The target is mitochondrial elongation factor Ts (tsfm) from Dictyostelium discoideum.

Target sequence: PTELVVQLRKKTQSPVQECKKALQASNNDMDGAIKWLLEKGKATAEKLKSRVSAEGIISVLVDSGSGKAVILEMNSETDFVSRGDIFRNLARDISKATLSNPISGGKLAENGILELDPTQVENIYPIKINITNEDGVAEEMTIKDSIVRIVSKLRENIVIRRASFIQPLNNNNNNSKSYISSYAHDSTSEKKDVGRLGSIVQFEYQGDCNNMNSLKEFANQLAIHIVSNSPSVVTVNDIPSSVLEECKNNNKNPESLYDDMVLYEQSYMYSPDHSVKQYLEILSEKLGIKNLSVKTFRRYAIGETAERV

Starting nanobody sequence: QLQLVESGGGLVQAGGSMRLSCAASGTFSTYAMGWHRQAPGKQRELVARIFTGSVDYDDSVKGRFTISRDNTKNTVYLQMNSLKVEDTAVYYCAAGEYMGHNSGWEYDYWGQGTQVTVSS

Folding the sequences together gives this model.
């Protein structure tokens, strides 16, 4: 009956025609129809699972109060889906849930950033989603279940490719202070949290900053610099030994890597006569602080880690 | 069951602008929506389509036409700028399903159409 279809649509956010099919298949039993729709969504998601998903978005999120940040890549099969509000809002909600929940699984990189296992991210509960919900009530579920739900609506495979997490500094004993900035390229001013390129950057310094607005402006500008110039490491000493060995085996001077890989050695986009390292020193002195430095950063671009699986 | 009514058509000079509206008789927020057109003696062709805020345009209208939707008014719009004589056609609003990139779009509901005439 029409009333059952309306109730089912409100509960499941499924299209009217699918709700009708579910009720017919379930002899108008509401619980059976809900199960039918969930199983159809799982079957759709499983059917699509092996499809190549090389389009997508980067989501960045910073919680200044707790000193945490996340950067996440989520992929779709086409840019049509990745440009859509449902897809972008899911990425935002996943980033928020990831930032808010204890992360126990992940690999700590030498630069202090936590590389998250996508399967651990998928197990996070709760995430709230609201697709086509006319009464405005979001449903709580795991991230994995939210992806299944949205794949059944968008009819494209969706994967979390990777995520990285910046942890709060644990150094109150040495009077260090921190600040985190982020940037997402191709974001509107209202949605500067999703784009095709993104970065998160953690700064450390000592002393009392005499102009926090200037520090914040620089921090935002460096996040943009990182997106634009694609460094891999903060300092020369952070270059992996395997990369140095390959350079040596090809009879190349290691210094040829610096402008391409090393943030501190790059010409600073907003003051090109200075390296990033030189500019940090100048700004430290100007702001009345000591040892302004980049503790860690992460940059993501869609498709740079094209995975087959 | 869903009824679609187009409005806003008429006569306009080349280079001018016009906005078409398509009002739906019920909630359409979950539907893929599109505008198609049919010139005299020609087959109906896609103009623009929208699903979940993502839009797609025929190459002939890119940069000139903008599709949008207002779910609170159950209305889809087509803003047409820099109109050309070649844009003269009956414009139809359609609603249906996005079936994925390999399966295309399926439109279950069509409006009666509104005439757009572009004079030189």
């Amino acid at each position: 009956p029409t009333e059952l279809v309306v109730q089912l649509r409100k509960k499941t956010q499924s299209p009217v025609q699918e709700c009708k099919k579910a009720l017919q298949a379930s002899n108008n039993d509401m619980d059976g129809a809900i199960k039918w729709l969930l199983e159809k969504g799982k079957a759709t998601a499983e059917k699509l699972k092996s499809r190549v998903s090389a389009e997508g978005i980067i989501s960045v999120l910073v919680d200044s109060g707790s000193g945490k940040a996340v950067i996440l890549e989520m992929n779709s099969e086409t840019d049509f889906v990745s440009r859509g509000d449902i897809f972008r809002n899911l990425a935002r909600d996943i980033s928020k849930a990831t930032l808010s929940n204890p992360i126990s699984g992940g690999k700590l990189a030498e630069n202090g950033i936590l590389e998250l296992d996508p399967t651990q991210v998928e197990n996070i509960y709760p995430i709230k989603i609201n697709i086509t919900n006319e009464d405005g009530v979001a449903e709580e579920m795991t991230i994995k279940d939210s992806i299944v739900r949205i794949v059944s609506k968008l009819r494209e495979n969706i994967v979390i490719r990777r995520a990285s997490f910046i942890q709060p500094l644990n150094n109150n004993n040495n009077n260090s202070k921190s600040y985190i900035s982020s940037y997402a390229h191709d974001s509107t001013s209202e949605k500067k949290d999703v784009g095709r390129l993104g970065s998160i950057v953690q700064f450390e310094y000592q002393g009392d900053c005499n102009n926090m607005n200037s520090l914040k402006e620089f921090a935002n500008q460096l996040a943009i610099h990182i997106v634009s110039n694609s460094p891999s490491v903060v300092t020369v000493n952070d270059i992996p030994s395997s990369v140095l060995e390959e350079c040596k085996n090809n009879n190349k001077n290691p210094e040829s890597l610096y402008d391409d890989m090393v943030l501190y050695e790059q010409s600073y986009m907003y003051s090109p006569d200075h390296s990033v390292k030189q500019y940090l020193e100048i700004l430290s002195e100007k702001l009345g602080i000591k040892n302004l430095s980049v503790k860690t950063f992460r940059r993501y671009a869609i498709g740079e880690t094209a995975e087959r699986v | 069951q869903l009824q679609l009514v187009e409005s806003g058509g008429g006569l306009v000079q080349a280079g001018g602008s016009m906005r078409l509206s398509c009002a739906a008789s019920g909630t359409f927020s979950t539907y893929a929506m599109g505008w198609h057109r049919q010139a005299p003696g020609k087959q109906r062709e896609l103009v623009a389509r929208i699903f979940t805020g993502s839009v797609d345009y025929d190459d002939s209208v890119k940069g000139r036409f903008t599709i949008s939707r207002d779910n609170t008014k159950n209305t889809v719009y087509l803003q047409m700028n820099s109109l050309k004589v070649e844009d003269t056609a009956v414009y139809y609003c359609a609603a249906g399903e996005y079936m994925g990139h390999n399966s295309g779009w399926e439109y279950d509901y069509w409006g009666q159409g509104t005439q757009v005439t572009v004079s030189s």

All structures and binding outcomes here are computed predictions, not experimental measurements.

The first design puts asparagine in place of Val55 in the binder's CDR2 (numbering is sequential along each chain). The valine's backbone hydrogen-bonds to target Arg83. After this substitution, predicted affinity is about the same, and the start remains the running best. Asn55 keeps the bond, which needs no particular side chain.

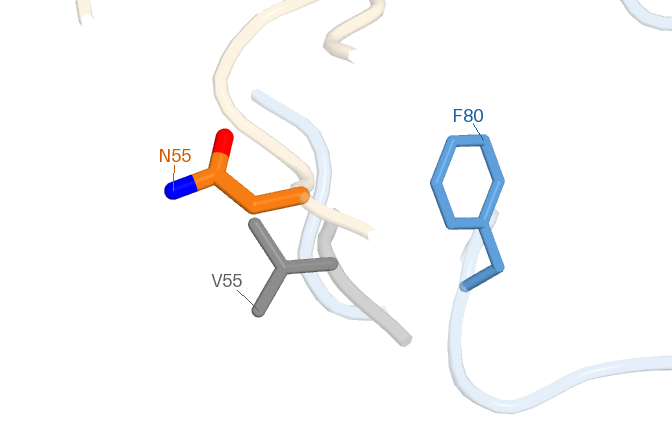
Asparagine (orange) in place of binder Val55 (gray), with target Phe80 (blue). Only one of the repeated predictions is pictured each time, with dashes for its possible hydrogen bonds; the text follows the consensus of the predictions, so the two can differ.

Another design has isoleucine in place of Val55, the same backbone partner of target Arg83. Once this variant is considered, binding is expected to decrease slightly relative to the running best, so valine stays. Ile55 only grazes target Phe80 and Arg83; its extra bulk may displace the backbone bond.

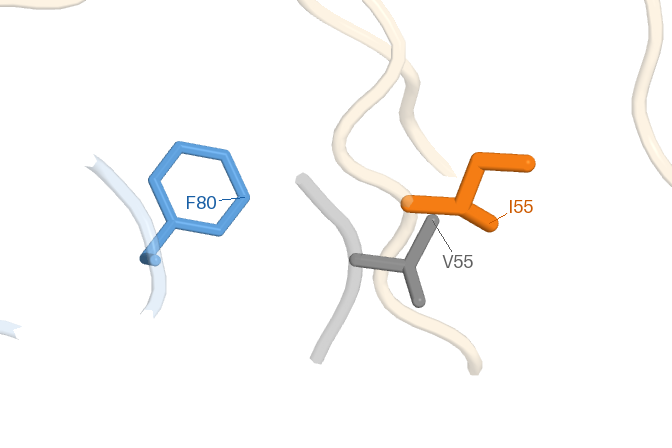
Isoleucine in place of binder Val55, with target Phe80.

Next comes valine in place of Thr52, a CDR2 residue that rests against target Ile86 and shares a backbone-to-backbone hydrogen bond with target Asp85. This substitution probably impairs binding severely, according to the prediction, and is dropped. No reliable bound arrangement emerges. Valine has a methyl where threonine has a hydroxyl, which suggests that this site prefers a polar oxygen.

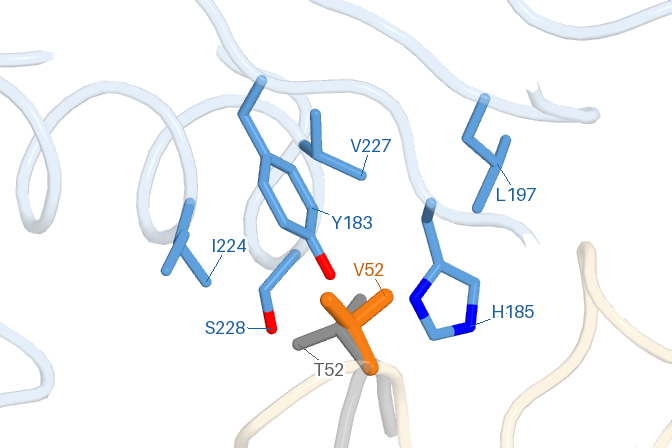
Valine in place of binder Thr52, with the earlier binder superimposed and target Tyr183, His185 and Ile224 shown.

Threonine in place of Val55 again alters the residue whose backbone bonds to target Arg83. After this substitution, modelled affinity is higher, and the design becomes the running best. Thr55 itself only brushes target Phe80 and Arg83. Elsewhere, binder Ser29 gains packing and a hydrogen bond with target Glu134, while binder Asp56 leaves target Phe80. The benefit may be indirect, as the threonine's own contacts do not explain it.

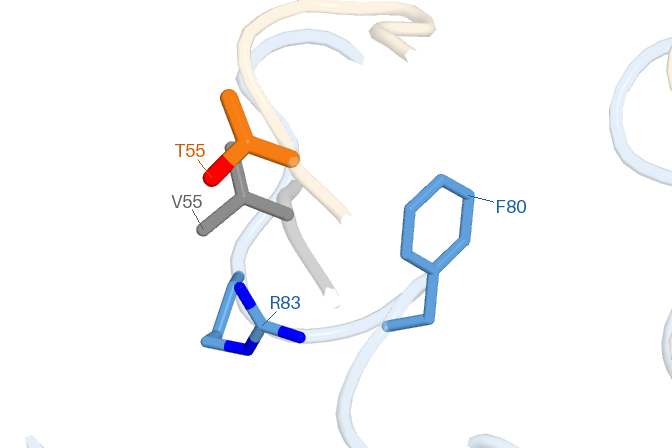
Threonine in place of binder Val55, with target Phe80 and Arg83.

In CDR1, a design puts histidine in place of Thr30, which hydrogen-bonds to target Arg9 and Gln13 and, through its backbone, Lys153. Binding is expected to stay about level with the running best, and threonine is retained. His30 lies against target Arg9 and Gln13 and bonds to Gln13 and Lys153. A salt bridge forms between binder Asp56 and target Arg83 as another breaks between binder Glu97 and target Arg9, so gains and losses may cancel.

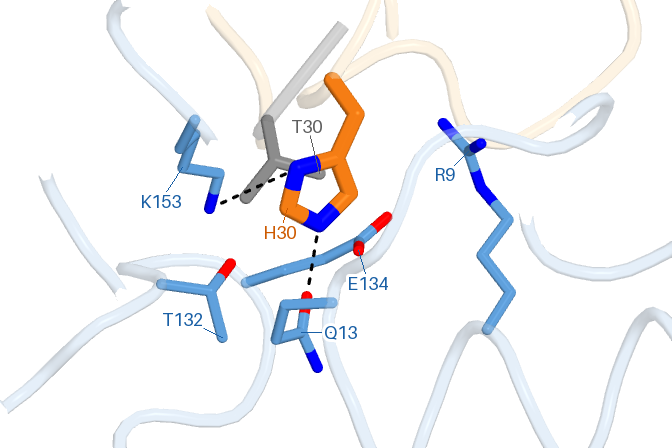
Histidine in place of binder Thr30, with target Arg9, Gln13 and Lys153.

The next design combines tyrosine in place of Thr30 with threonine in place of Phe51. Thr30 contacts target Arg9, Gln13 and Lys153, while Phe51, in CDR2, sits against target Phe80 and Leu154. The pair is predicted to impair binding greatly and is set aside. The binder cannot be placed with confidence. Lost aromatic packing is a plausible cause, but so is crowding at position 30.

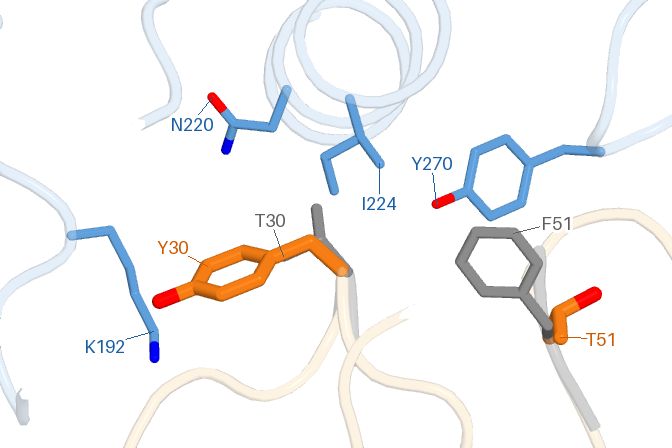
Tyrosine and threonine in place of binder Thr30 and Phe51, with the earlier binder superimposed and target Lys192, Ile224 and Tyr270 shown.

Histidine in place of Phe51 is then paired with glutamine in place of Gly100. The phenylalanine meets target Phe80 and Leu154; the glycine, in CDR3, scarcely reaches target Arg155. After these substitutions, computed affinity is far lower, and neither is kept. There is no dependable complex to inspect. A polar ring may suit the hydrophobic patch poorly, or CDR3 may need glycine's flexibility.

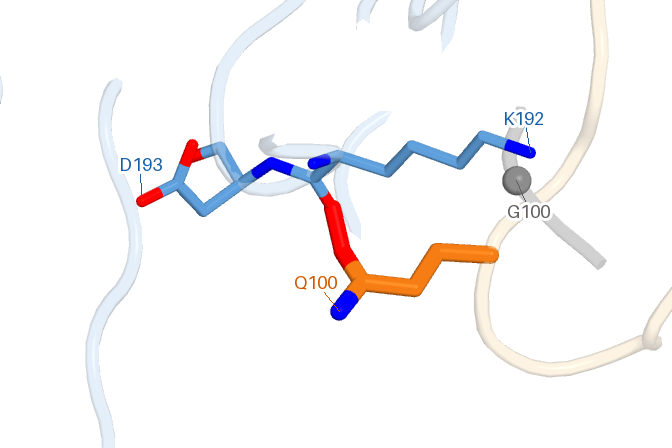
Glutamine in place of binder Gly100, with the earlier binder superimposed and target Lys192 and Asp193 shown.

Another design has tyrosine in place of Phe51 and serine in place of Thr52, changing the contacts with target Phe80 and Leu154 and with Asp85 and Ile86, respectively. Once this variant is considered, binding is expected to increase slightly, making it the running best. Tyr51 preserves the ring's packing and also reaches target Ile86. Ser52 keeps the backbone bond, nestles against target Gly84 and Ile86, and adds hydrogen bonds to the backbone of Asp85 and Ile86. Either the wider packing or the well-placed serine hydroxyl could be responsible.

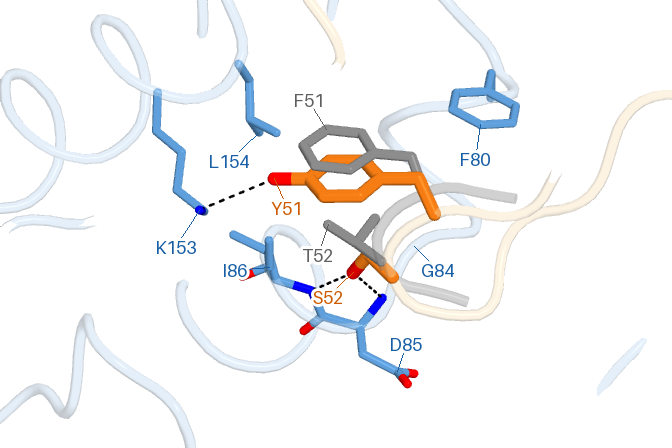
Tyrosine and serine in place of binder Phe51 and Thr52, with target Phe80, Asp85, Ile86 and Leu154.

Glutamate in place of Tyr51 comes next, together with phenylalanine in place of His101. Tyr51 touches target Phe80, Ile86 and Leu154, while His101, in CDR3, hydrogen-bonds to target Glu77 and rests on Thr78. The pair is predicted to weaken binding sharply and is discarded. The binder's position is unresolved, but a charge among hydrophobic side chains would plausibly be costly.

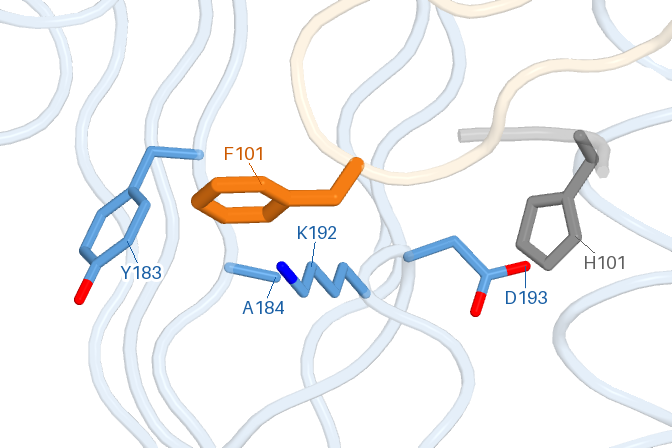
Phenylalanine in place of binder His101, with the earlier binder superimposed and target Tyr183, Lys192 and Asp193 shown.

A further design puts tyrosine in place of Thr27, a CDR1 residue without a steady target contact, and valine in place of Met99, which packs from CDR3 against target Pro15 and Arg155. After these substitutions, predicted affinity is essentially unchanged, and the running best stands. Tyr27 reaches target Val6, Lys10 and Asp135, hydrogen-bonding to the aspartate, whereas the shorter Val99 merely skims target Leu154 and Arg155. One loop's gain may offset the other's loss.

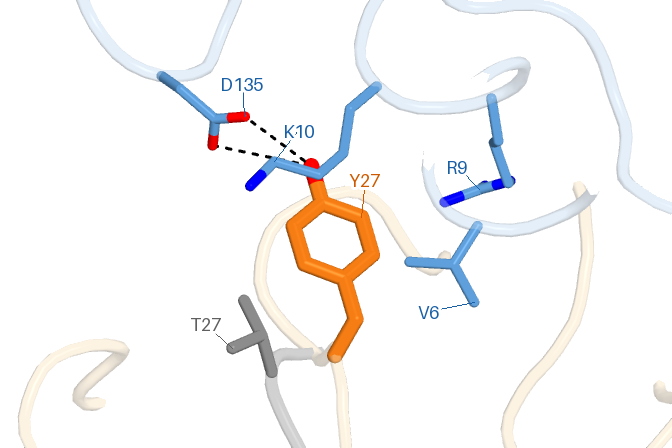
Tyrosine in place of binder Thr27, with the earlier binder superimposed and target Val6, Lys10 and Asp135 shown.

Aspartate in place of Thr30 is combined with tyrosine in place of His101. In the running best, Thr30 hydrogen-bonds to target Arg9 and touches Gln13 and Glu134, while His101 engages target Glu77 and Thr78. With this variant, binding is expected to increase, and both substitutions are carried forward. Asp30 stays against target Gln13 and forms a salt bridge with Lys153. Tyr101 gives up the bond to target Glu77 but lies against Thr78 and Phe80. Charge pairing and aromatic packing may both contribute, though their effects cannot be separated.

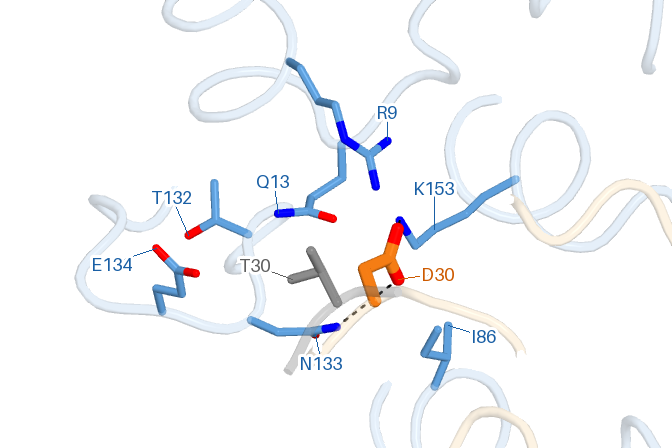
Aspartate in place of binder Thr30, with target Arg9, Gln13, Glu134 and Lys153.

The following design has valine in place of Tyr51 and glutamate in place of Tyr98 in CDR3. Both tyrosines touch target Phe80; the first also meets Ile86, the second Leu154. These substitutions probably impair binding heavily, by the prediction, and are not retained. No trustworthy arrangement results, perhaps because the hydrophobic patch loses two rings and faces a new charge.

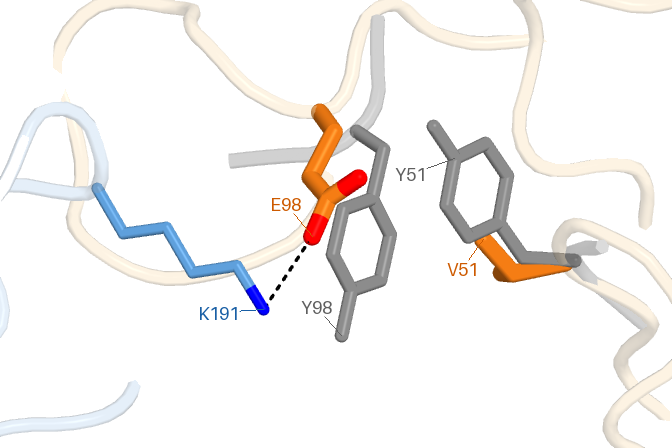
Valine and glutamate in place of binder Tyr51 and Tyr98, with the earlier binder superimposed and target Lys191 shown.

Aspartate in place of Ser52 then accompanies leucine in place of Tyr101. The serine bonds to the backbone of target Asp85 and Ile86, and the tyrosine covers target Thr78 and Phe80. After this pair, modelled affinity is about the same, leaving the running best unchanged. Leu101 preserves the packing. Asp52 keeps the backbone bonds and adds a hydrogen bond to target Asn133, although repulsion from target Asp85 may cancel any benefit.

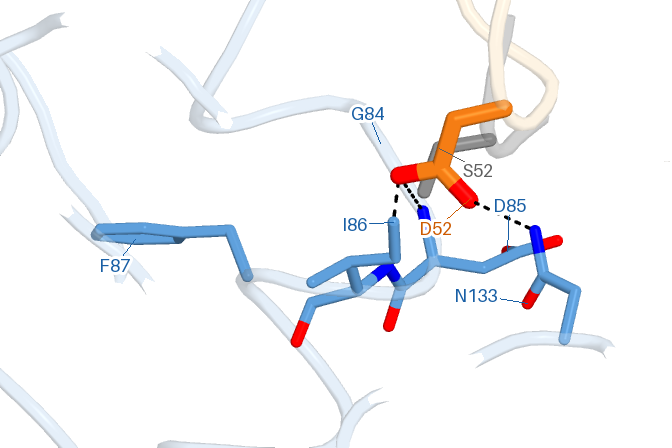
Aspartate in place of binder Ser52, with target Gly84, Asp85, Ile86 and Asn133.

Another design puts tryptophan in place of Tyr51, which touches target Phe80 and Ile86, and lysine in place of Ser52, which bonds to target Asp85 and Ile86. Once this variant is considered, binding is expected to fall far below the running best, and the pair is dropped. The bound geometry is uncertain; either larger side chain may be too bulky to fit.

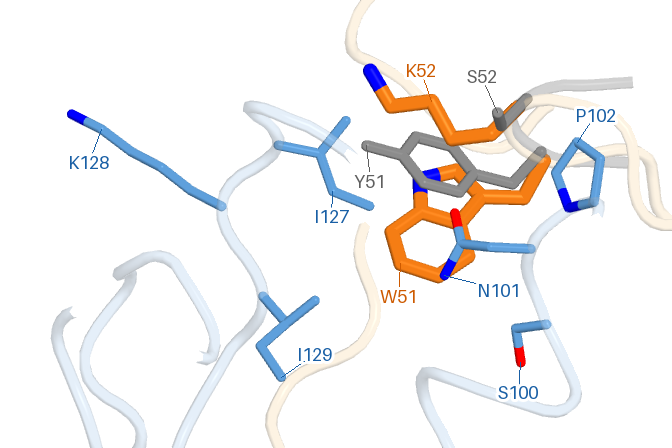
Tryptophan and lysine in place of binder Tyr51 and Ser52, with the earlier binder superimposed and target Asn101, Pro102 and Lys128 shown.

The best design overall carries Asp30, Tyr51, Ser52, Thr55 and Tyr101. It is predicted to bind far better than the start, with a confidently modelled interface.

Final sequence: QLQLVESGGGLVQAGGSMRLSCAASGTFSDYAMGWHRQAPGKQRELVARIYSGSTDYDDSVKGRFTISRDNTKNTVYLQMNSLKVEDTAVYYCAAGEYMGYNSGWEYDYWGQGTQVTVSS

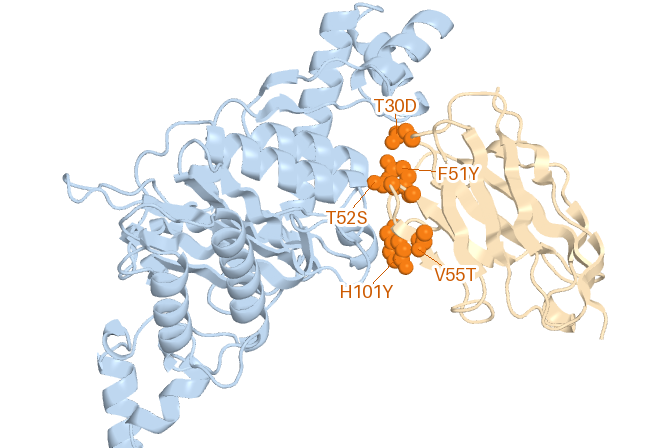
The final complex, with the target pale blue, the binder pale orange and side chains that differ from the start as orange spheres.

Against this target, the predictions favor a hydrophobic cluster around target Phe80, supplied by binder Tyr51, Tyr98, Tyr101 and Trp105. Position 51 appears to need phenylalanine or tyrosine, although every alternative comes with a second substitution; position 101 accommodates leucine in one pairing. Binder position 52 suits a small, oxygen-bearing side chain beside the backbone of target Asp85 and Ile86. Threonine is preferred at position 55, which in the final model joins binder Ser54 in bonding to target Arg83, using its backbone. Binder Asp30 and Glu97 provide acidic partners for target Lys153 and Arg9.

The predictions disfavor valine at binder position 52 and, mildly, isoleucine at 55. They also disfavor combinations that enlarge both 51 and 52, or that replace the ring at 51 with a small, polar or charged side chain.